# Refining a minibinder against an HsdR N-terminal domain

The surface this binder covers is built from a loop near the target's N-terminus, the face of a neighbouring helix, and nonpolar side chains from nearby strands and loops. The target is the type I restriction enzyme HsdR N-terminal domain-containing protein from a Bacteroidia bacterium, and the binder is a 93-residue minibinder.

Target sequence: MVIDIYRSTYVPRLRREGSVVYIYDDFRGLWVVLQPEEGVRQCLLHYLVEECGYPKLRISVERKVTVNGQSQRADVVVYDRRGGVYLLVECKAPSVRITETALAQVVRYSVSVGAQHMAVSNGLEHYVFCRSGDVPRQLQSYPTAPG

Starting binder: EKIFAFRDDKVRLRIEKTDGKYKLILAKVKLPDDSVEFYIYDDDDDDDPPVDPETDEEVTFDIDSEEEVRRLLKLWLVFGGDFEAFLDYLRKR

Backbone model:
Amino acid sequence: MVIDIYRSTYVPRLRREGSVVYIYDDFRGLWVVLQPEEGVRQCLLHYLVEECGYPKLRISVERKVTVNGQSQRADVVVYDRRGGVYLLVECKAPSVRITETALAQVVRYSVSVGAQHMAVSNGLEHYVFCRSGDVPRQLQSYPTAPG
Amino acid sequence: EKIFAFRDDKVRLRIEKTDGKYKLILAKVKLPDDSVEFYIYDDDDDDDPPVDPETDEEVTFDIDSEEEVRRLLKLWLVFGGDFEAFLDYLRKR
């Protein structure tokens, strides 16, 4: 199954100030500078809400997450009803190639955080994993909404 | 009728609807000495000029539905104005 985050009904809100274009981040409620990665993030988030049934209120953008005692900033964090990390997503621009080395690093990161699922996406390719014992299992789609 | 238009100093993209059919029209613009202001709309706007006589050849794609138009506009956005990458994507889809 091919994941296509652009088939949602989402219509980006754009604003230009001088030579800089901004996109509205519906999840943080603020304008951010439009860059390819941010466009991917917004399209993906709306896809998760619309197609996968994710509650918007359980999605956080640019959230601090503790990894090995250090605070790190995660691109996208989705929480389950118990406050656990259900899904971590790292967004990249479409020009960024997602290598096996990069995937291994992201998977190791997800284990340290205790995430049930982890994903990396450049908007065209999507790599989604679930925690399954010691070895993560790759999924063919984003997981359904947390219960 | 013109449904959407985008223009910057390198690329012009517009979407036209005629007789229930959609066309995505993409043109590479010569890079001028001064930047061109650009706007991005999601509604009808008839203030953009047609293809500049000094632009490179226009490339036109027939689009089957409004949903596909909206999908392609989002893809254009995430490609960040990378004309060649977007053109490659359109040709492979």
């Amino acid at each position: 199954m091919v994941i296509d985050i652009y088939r949602s009904t989402y219509v980006p809100r754009l604003r230009r100030e001088g030579s800089v274009v901004y996109i509205y981040d519906d999840f943080r409620g603020l304008w951010v500078v439009l860059q390819p990665e941010e466009g991917v993030r917004q399209c993906l988030l709306h896809y998760l809400v619309e197609e996968c049934g994710y509650p918007k209120l359980r999605i956080s953008v640019e959230r601090k997450v503790t990894v090995n005692g250090q605070s790190q900033r995660a691109d996208v964090v989705v929480y389950d009803r118990r406050g656990g990390v259900y899904l971590l997503v790292e967004c990249k621009a479409p020009s960024v190639r997602i290598t096996e080395t990069a995937l291994a690093q992201v998977v190791r990161y997800s284990v340290s955080v205790g995430a049930q699922h982890m994903a990396v996406s450049n908007g065209l390719e999507h790599y989604v994993f679930c925690r399954s014992g010691d070895v993560p299992r790759q999924l063919q789609s984003y997981p359904t909404a947390p219960g | 009728e013109k449904i959407f238009a985008f223009r910057d100093d390198k690329v012009r993209l517009r979407i036209e609807k005629t007789d229930g059919k959609y066309k995505l029209i993409l043109a590479k613009v010569k890079l001028p000495d001064d930047s061109v202001e650009f706007y991005i709309y999601d509604d009808d706007d008839d203030d953009d000029p047609p293809v500049d006589p000094e632009t490179d050849e226009e490339v036109t794609f027939d689009i089957d539905s409004e949903e596909e138009v909206r999908r392609l506009l989002k893809l254009w956005l995430v490609f960040g104005g990378d004309f060649e990458a977007f053109l490659d994507y359109l040709r492979k889809r």

Every structure and every verdict on binding here is computed, not measured.

At the start, the binder's first helix forms the interface. Its R71 makes a salt bridge with target D4, while its K74 hydrogen bonds to the backbone of target Y6, S8 and Y10. Binder L75, L77, V78 and F79 supply nonpolar contacts. Each step makes one or more substitutions in the working design, the best so far, and is compared with it.

## The helix against target Y6 and D4

Step 1 is L75->V, and its predicted consequence is strengthened binding. Both leucine and valine rest against target Y6, so the contacts do not explain the gain. The shorter side chain may simply fit more easily beside the ring. V75 joins the working design.

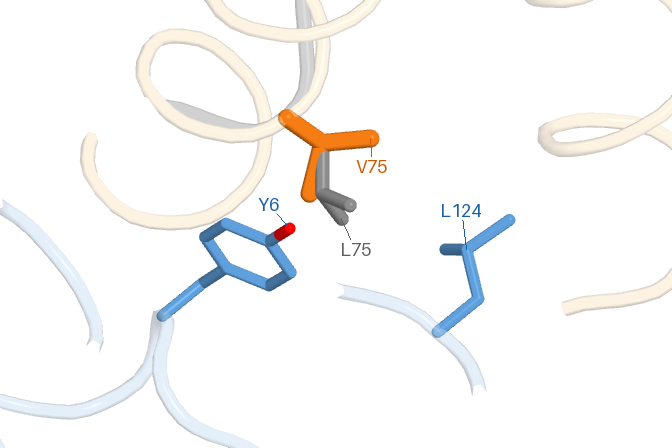
L75->V near target Y6 and L124, with the old side chain in gray, the new one in orange and target residues in blue. In every panel, a dashed line is a polar contact in that particular model; a bond that most other predictions lack is treated as absent in the text.

In step 2, the computed call for R71->K/L77->V/V78->Q/G80->F is a loss. Binder K71 and V77 keep most of their predecessors' contacts, and F80 reaches target V21 and L34, but binder F79 loses target L124. The new Q78 hydrogen bonds to target Y6, yet puts a polar amide among target G39, V40 and P94. Burying it may cost more than the bond returns, though no substitution is isolated.

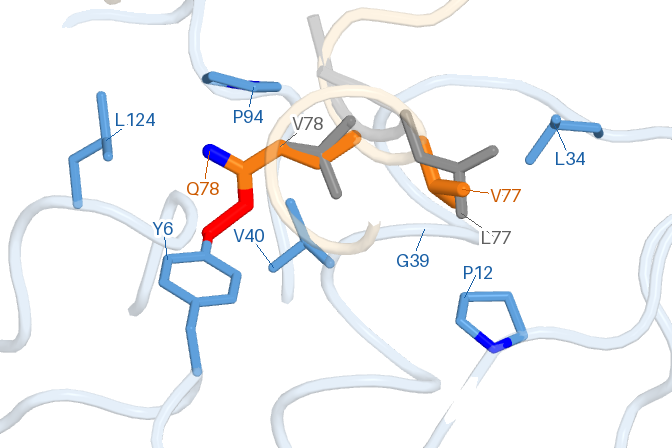
V78->Q and L77->V among target Y6, P12, L34, V40 and P94.

With R71->H in step 3, the modelled complex seems far more loosely bound. Arginine pairs with target D4 and lies along target Y6 and R7, whereas the variant has no reliable placement. Histidine is shorter and mostly uncharged, so it probably cannot maintain the salt bridge.

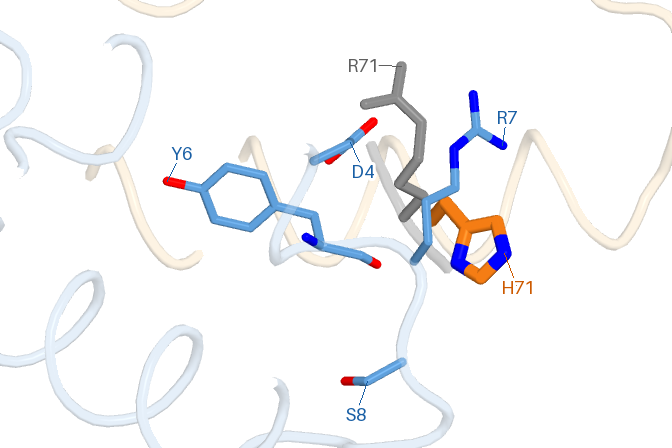
R71->H beside target D4, Y6 and R7.

After K74->S in step 4, predicted affinity is much lower, and the binder finds no convincing position. Lysine reaches past target P12 and C43 to donate hydrogen bonds to the loop backbone. Serine is presumably too short to do this or to fill the space.

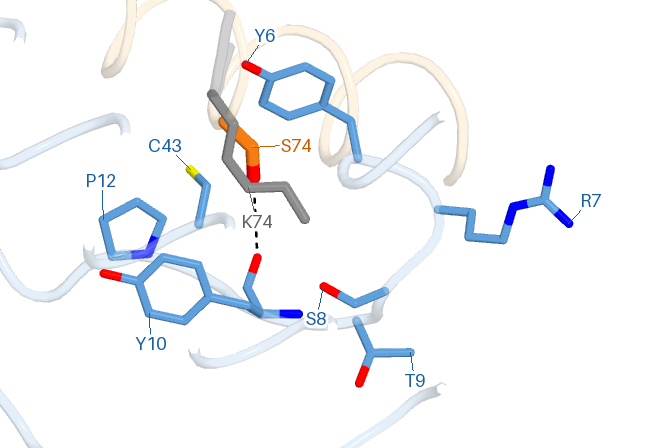
K74->S at the target loop containing Y6, S8 and Y10.

## The helix face from target R7 to P94

Step 5, R70->L/R71->Y/L77->Y/F79->A, is expected to make the binder far inferior to the working design. No dependable complex emerges. Likely costs include the charge that pairs with target D4 and the ring that covers target P94 and L124, but their shares cannot be separated.

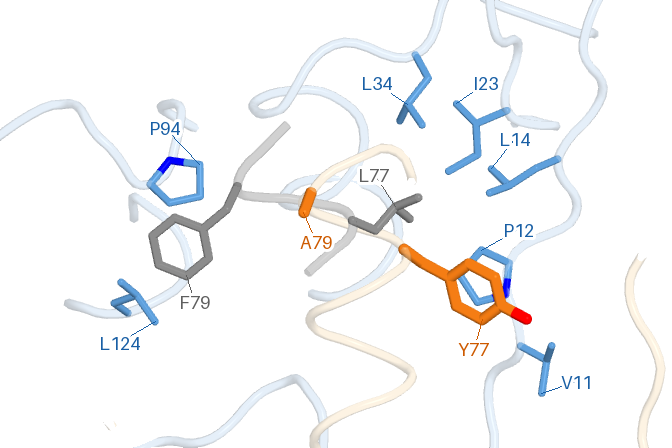
L77->Y and F79->A with target P12, L14, L34, P94 and L124.

Relative to the working design, R71->Q/K74->V/V78->Y/G80->F in step 6 gives a much poorer predicted binder, with an uncertain binding mode. It removes both basic side chains whose single replacements are already costly. Tyrosine may also be too large for valine's niche beside target G39 and V40.

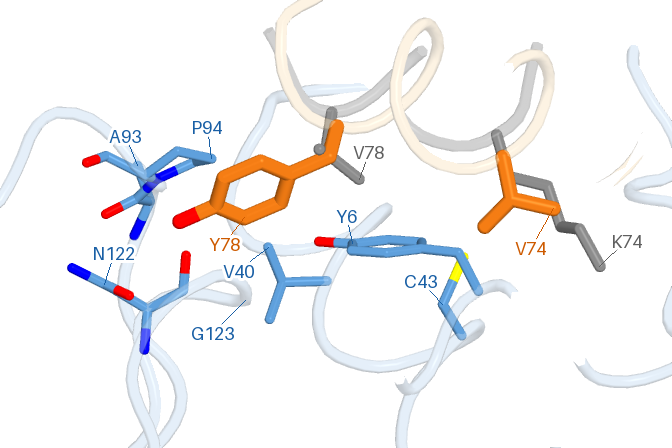
V78->Y and K74->V, laid onto the earlier design's pose, near target Y6, V40, C43 and P94.

For step 7, R70->H/K74->I/F79->D, the predicted result is greatly weakened binding. The new contacts cannot be trusted, but chemistry suggests reasons. Isoleucine's side chain cannot hydrogen bond to the target loop, and aspartate brings a charge to nonpolar target P94 and L124.

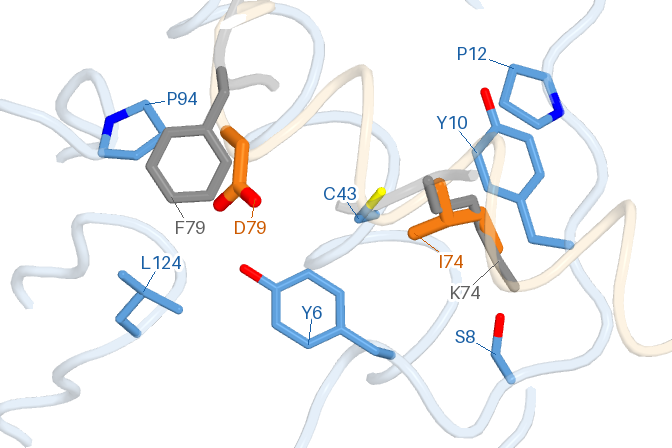
K74->I and F79->D with target Y6, S8, Y10, P94 and L124.

The computed verdict on step 8, E37->D/F38->E/K74->V/V78->N, is a large loss, again without a settled complex. The lysine at the target loop is gone, and polar groups replace binder F38 and V78, which lean on target L14 and V40 respectively. Any of these could contribute.

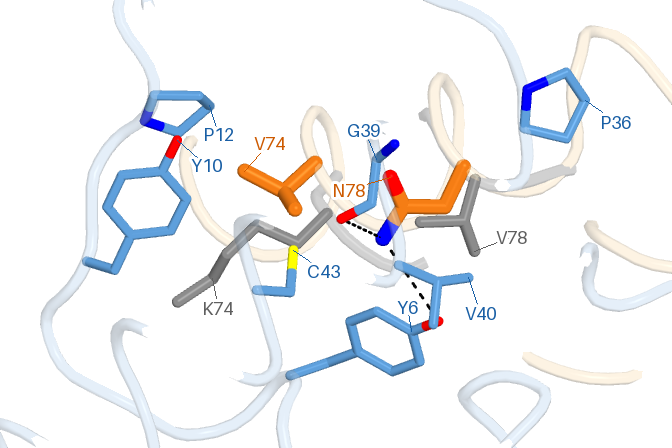
K74->V and V78->N near target Y6, Y10, G39, V40 and C43.

With E67->Y in step 9, the modelled complex seems about as tightly bound. Glutamate only grazes target R7, while tyrosine lies against it and hydrogen bonds to its backbone. An added bond at the rim may do little more than replace one to water. The working design keeps E67.

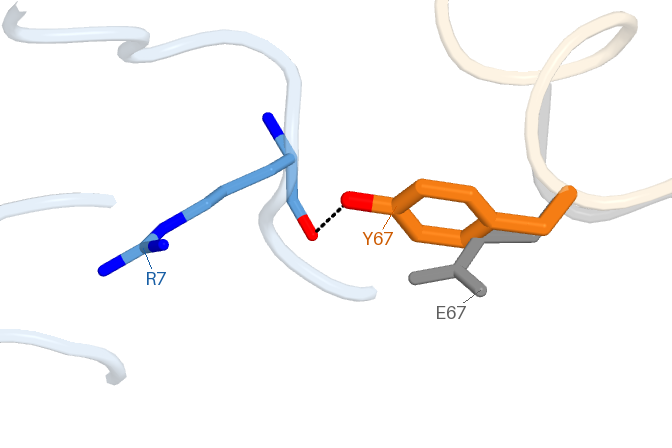
E67->Y beside target R7.

After step 10, E67->V/R71->K/V78->I/F79->K, expected affinity is far lower, and the binder cannot be placed with confidence. The sharpest chemical change within the main interface is a charged lysine where phenylalanine meets target P94 and L124. The milder substitutions at binder positions 71 and 78 may matter too.

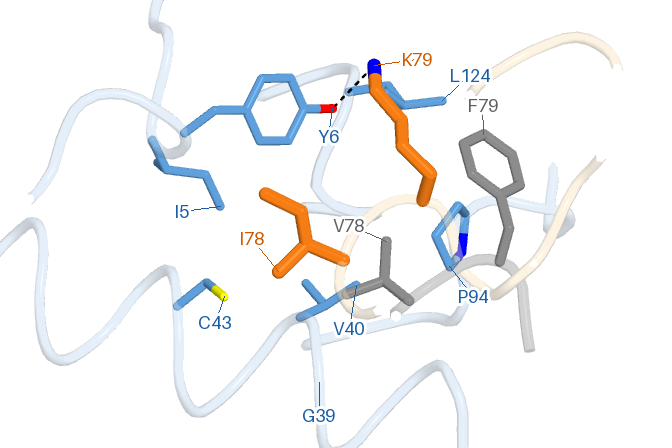
V78->I and F79->K among target Y6, V40, P94 and L124.

## The target loop and the patch at V21 and L34

In step 11, S35->D/K74->N/G80->Y is predicted to make the binder superior to the working design. Of lysine's backbone hydrogen bonds, N74 keeps the one to target Y10, and it still touches target Y6 and C43. Where glycine merely brushes target P36, Y80 covers target V21 and L34. Binder position 35 has no lasting contact before or after.

The binder also shifts, so that its F6 meets target V21 and its R7 forms a backbone hydrogen bond with target R16. This wider footprint plausibly explains the gain, although no single substitution can be credited. All three are carried forward.

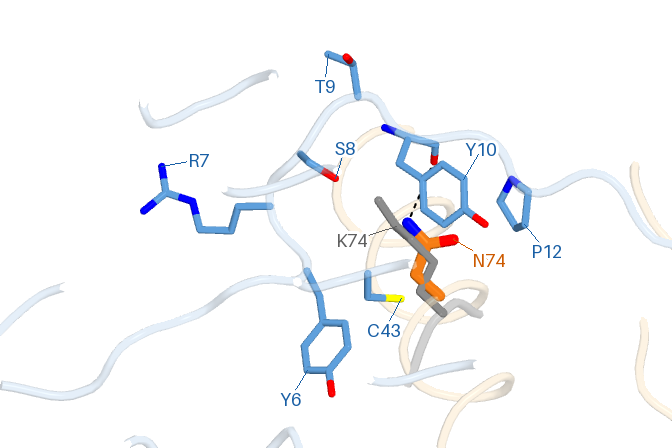
K74->N near target Y6, S8, Y10 and C43.

Against this new working design, R71->Y/V75->K/Y80->W in step 12 makes a far poorer binder in the prediction, with no credible bound arrangement. Target D4 loses its charged partner, and lysine replaces a small nonpolar contact with target Y6. Whether tryptophan alone would suit target V21 and L34 remains unknown.

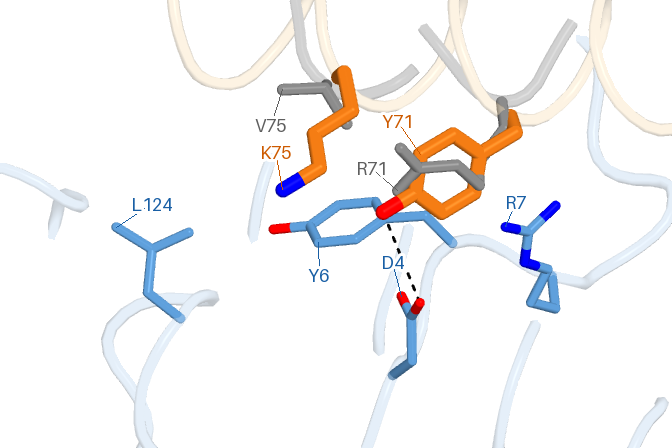
R71->Y and V75->K with target D4, Y6, R7 and L124.

Step 13 is K2->I/R71->K/N74->K, and its computed consequence is much weaker binding. The contacts do not account for this. Binder position 2 stays off the target, K71 retains the salt bridge to target D4, and K74 regains its hydrogen bonds along the loop. One possibility is that arginine's broad, flat charged group suits position 71 better than lysine's amine.

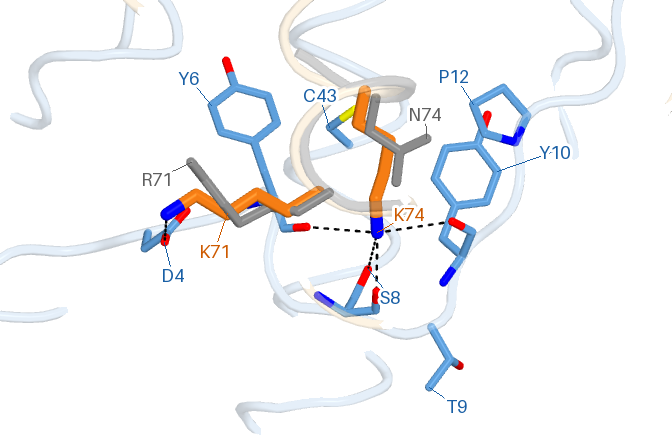
N74->K and R71->K beside target D4, Y6, S8 and Y10.

In step 14, the predicted call for D9->E/L77->F/V78->A is a heavy loss. Binder position 9 gives up only a marginal contact with target S19. F77 keeps target P12 and L14 but loses L34, while A78 keeps target Y6 and V40 but loses G39 and P94. Alanine probably underfills its niche, and a larger neighbour does not appear to compensate.

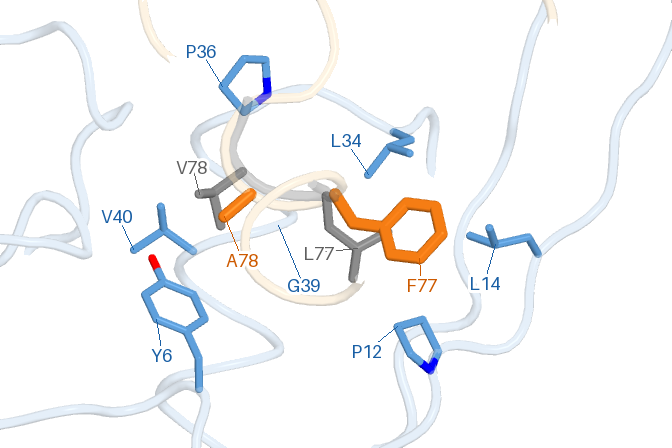
L77->F and V78->A among target Y6, P12, L14, L34, G39 and V40.

With F38->T/V75->I/Y80->Q in step 15, the modelled complex looks much looser. T38 gains contact with target R16, and I75 stays on target Y6. Q80 hydrogen bonds to the backbone of target L34 but no longer covers target V21, and the contacts gained by binder F6 and R7 disappear. This suggests that the tyrosine ring helps support the wider footprint.

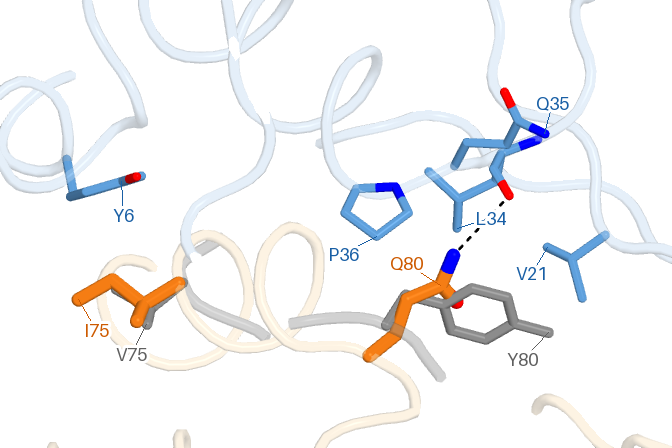
Y80->Q and V75->I with target Y6, V21, L34 and P36.

After F38->Q/R71->E/N74->R/W76->V in step 16, computed affinity is far lower, and the binder's position is unresolved. Glutamate would face target D4 with a like charge, turning attraction into repulsion. Arginine may crowd the target loop, and the tryptophan that touches target L14 is also removed.

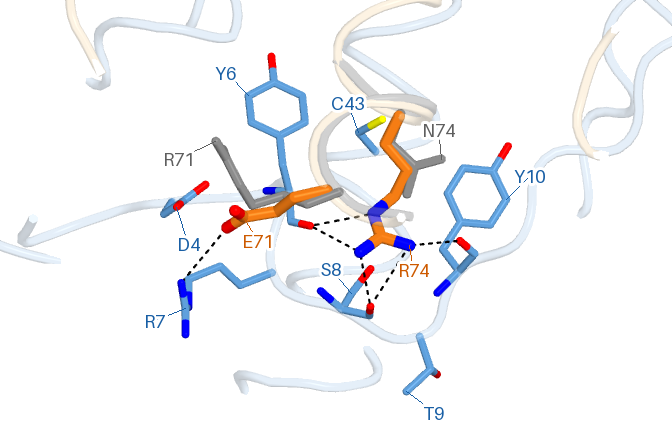
N74->R and R71->E near target D4, Y6, S8 and Y10.

## The stretch from target V11 to L14

In step 17, I40->N/L73->I/N74->K/L77->V is expected to make the binder superior to the working design. I73 picks up target V11, which leucine does not steadily reach. K74 restores the hydrogen bonds to the backbone of target Y6 and S8, keeps the one to Y10, and bonds to the S8 side chain. V77 holds target P12 and L14 but releases L34, and binder position 40 remains without a steady contact.

Elsewhere, binder F4 gains target L14 and binder R70 settles against target V11, while binder Y89 loses target L124. All four substitutions are kept. N74->K and L77->V also occur in the losing steps 13 and 2 respectively, which shows why a group's outcome cannot be assigned to each member.

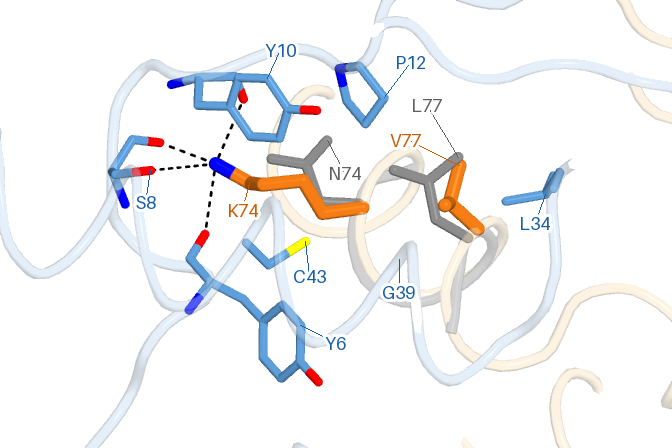
N74->K and L77->V with target Y6, S8, Y10, P12 and L34.

Relative to that design, D8->G/K28->R/V77->A/Y80->G in step 18 yields a poorer predicted binder. Contacts at binder positions 8 and 28 are marginal or absent either way. A77 loses target L14, and G80 loses target V21 and only skims L34. Binder F4 also leaves target L14, and K74 drops its bond to the side chain of target S8. Reduced nonpolar coverage is the likely cause, and the variant is set aside.

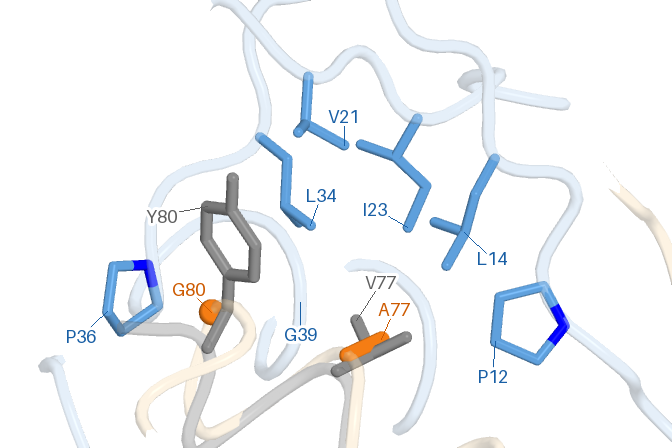
V77->A and Y80->G near target P12, L14, V21 and L34.

## The whole interface

The best design overall comes from step 17 and is predicted to bind far better than the start. It carries S35->D/I40->N/L73->I/L75->V/L77->V/G80->Y, with the original lysine back at position 74.

Final binder: EKIFAFRDDKVRLRIEKTDGKYKLILAKVKLPDDDVEFYNYDDDDDDDPPVDPETDEEVTFDIDSEEEVRRLIKVWVVFYGDFEAFLDYLRKR

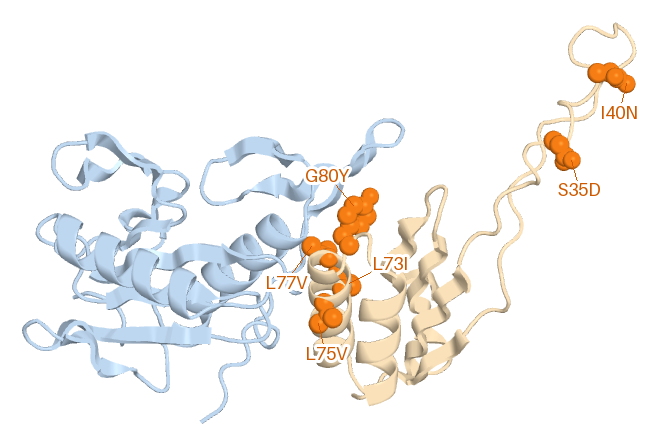
The final complex, with the target in pale blue, the binder in pale orange and side chains that differ from the start as orange spheres.

The predictions favor a helix that combines polar anchors with a closely fitted nonpolar face. Binder position 71 does best as arginine, paired with target D4, and every variant that replaces it loses, even with lysine. Position 74 favors a hydrogen bond donor that reaches the target loop's backbone. Lysine bonds most extensively, asparagine is accepted in one improved design, and serine fares badly.

Around these anchors, the favored binder has valine at 75 against target Y6, valine at 78 beside target G39 and V40, and leucine or valine at 77 over target P12 and L14. Aromatic rings cover the flanks, with F79 on target P94 and L124 and Y80 on target V21 and L34. Binder R70 and I73 extend the interface to target V11, and binder F4, F6 and R7 extend it to the target's strands.

The predictions argue against losing the positive charge at 71. On the weaker evidence of grouped substitutions, they also disfavor polar or differently sized residues at 78, charges at 75 or 79, aromatic rings or alanine at 77, and giving up tyrosine at 80. An extra hydrogen bond does not by itself improve predicted binding, especially when nonpolar coverage is lost along with it.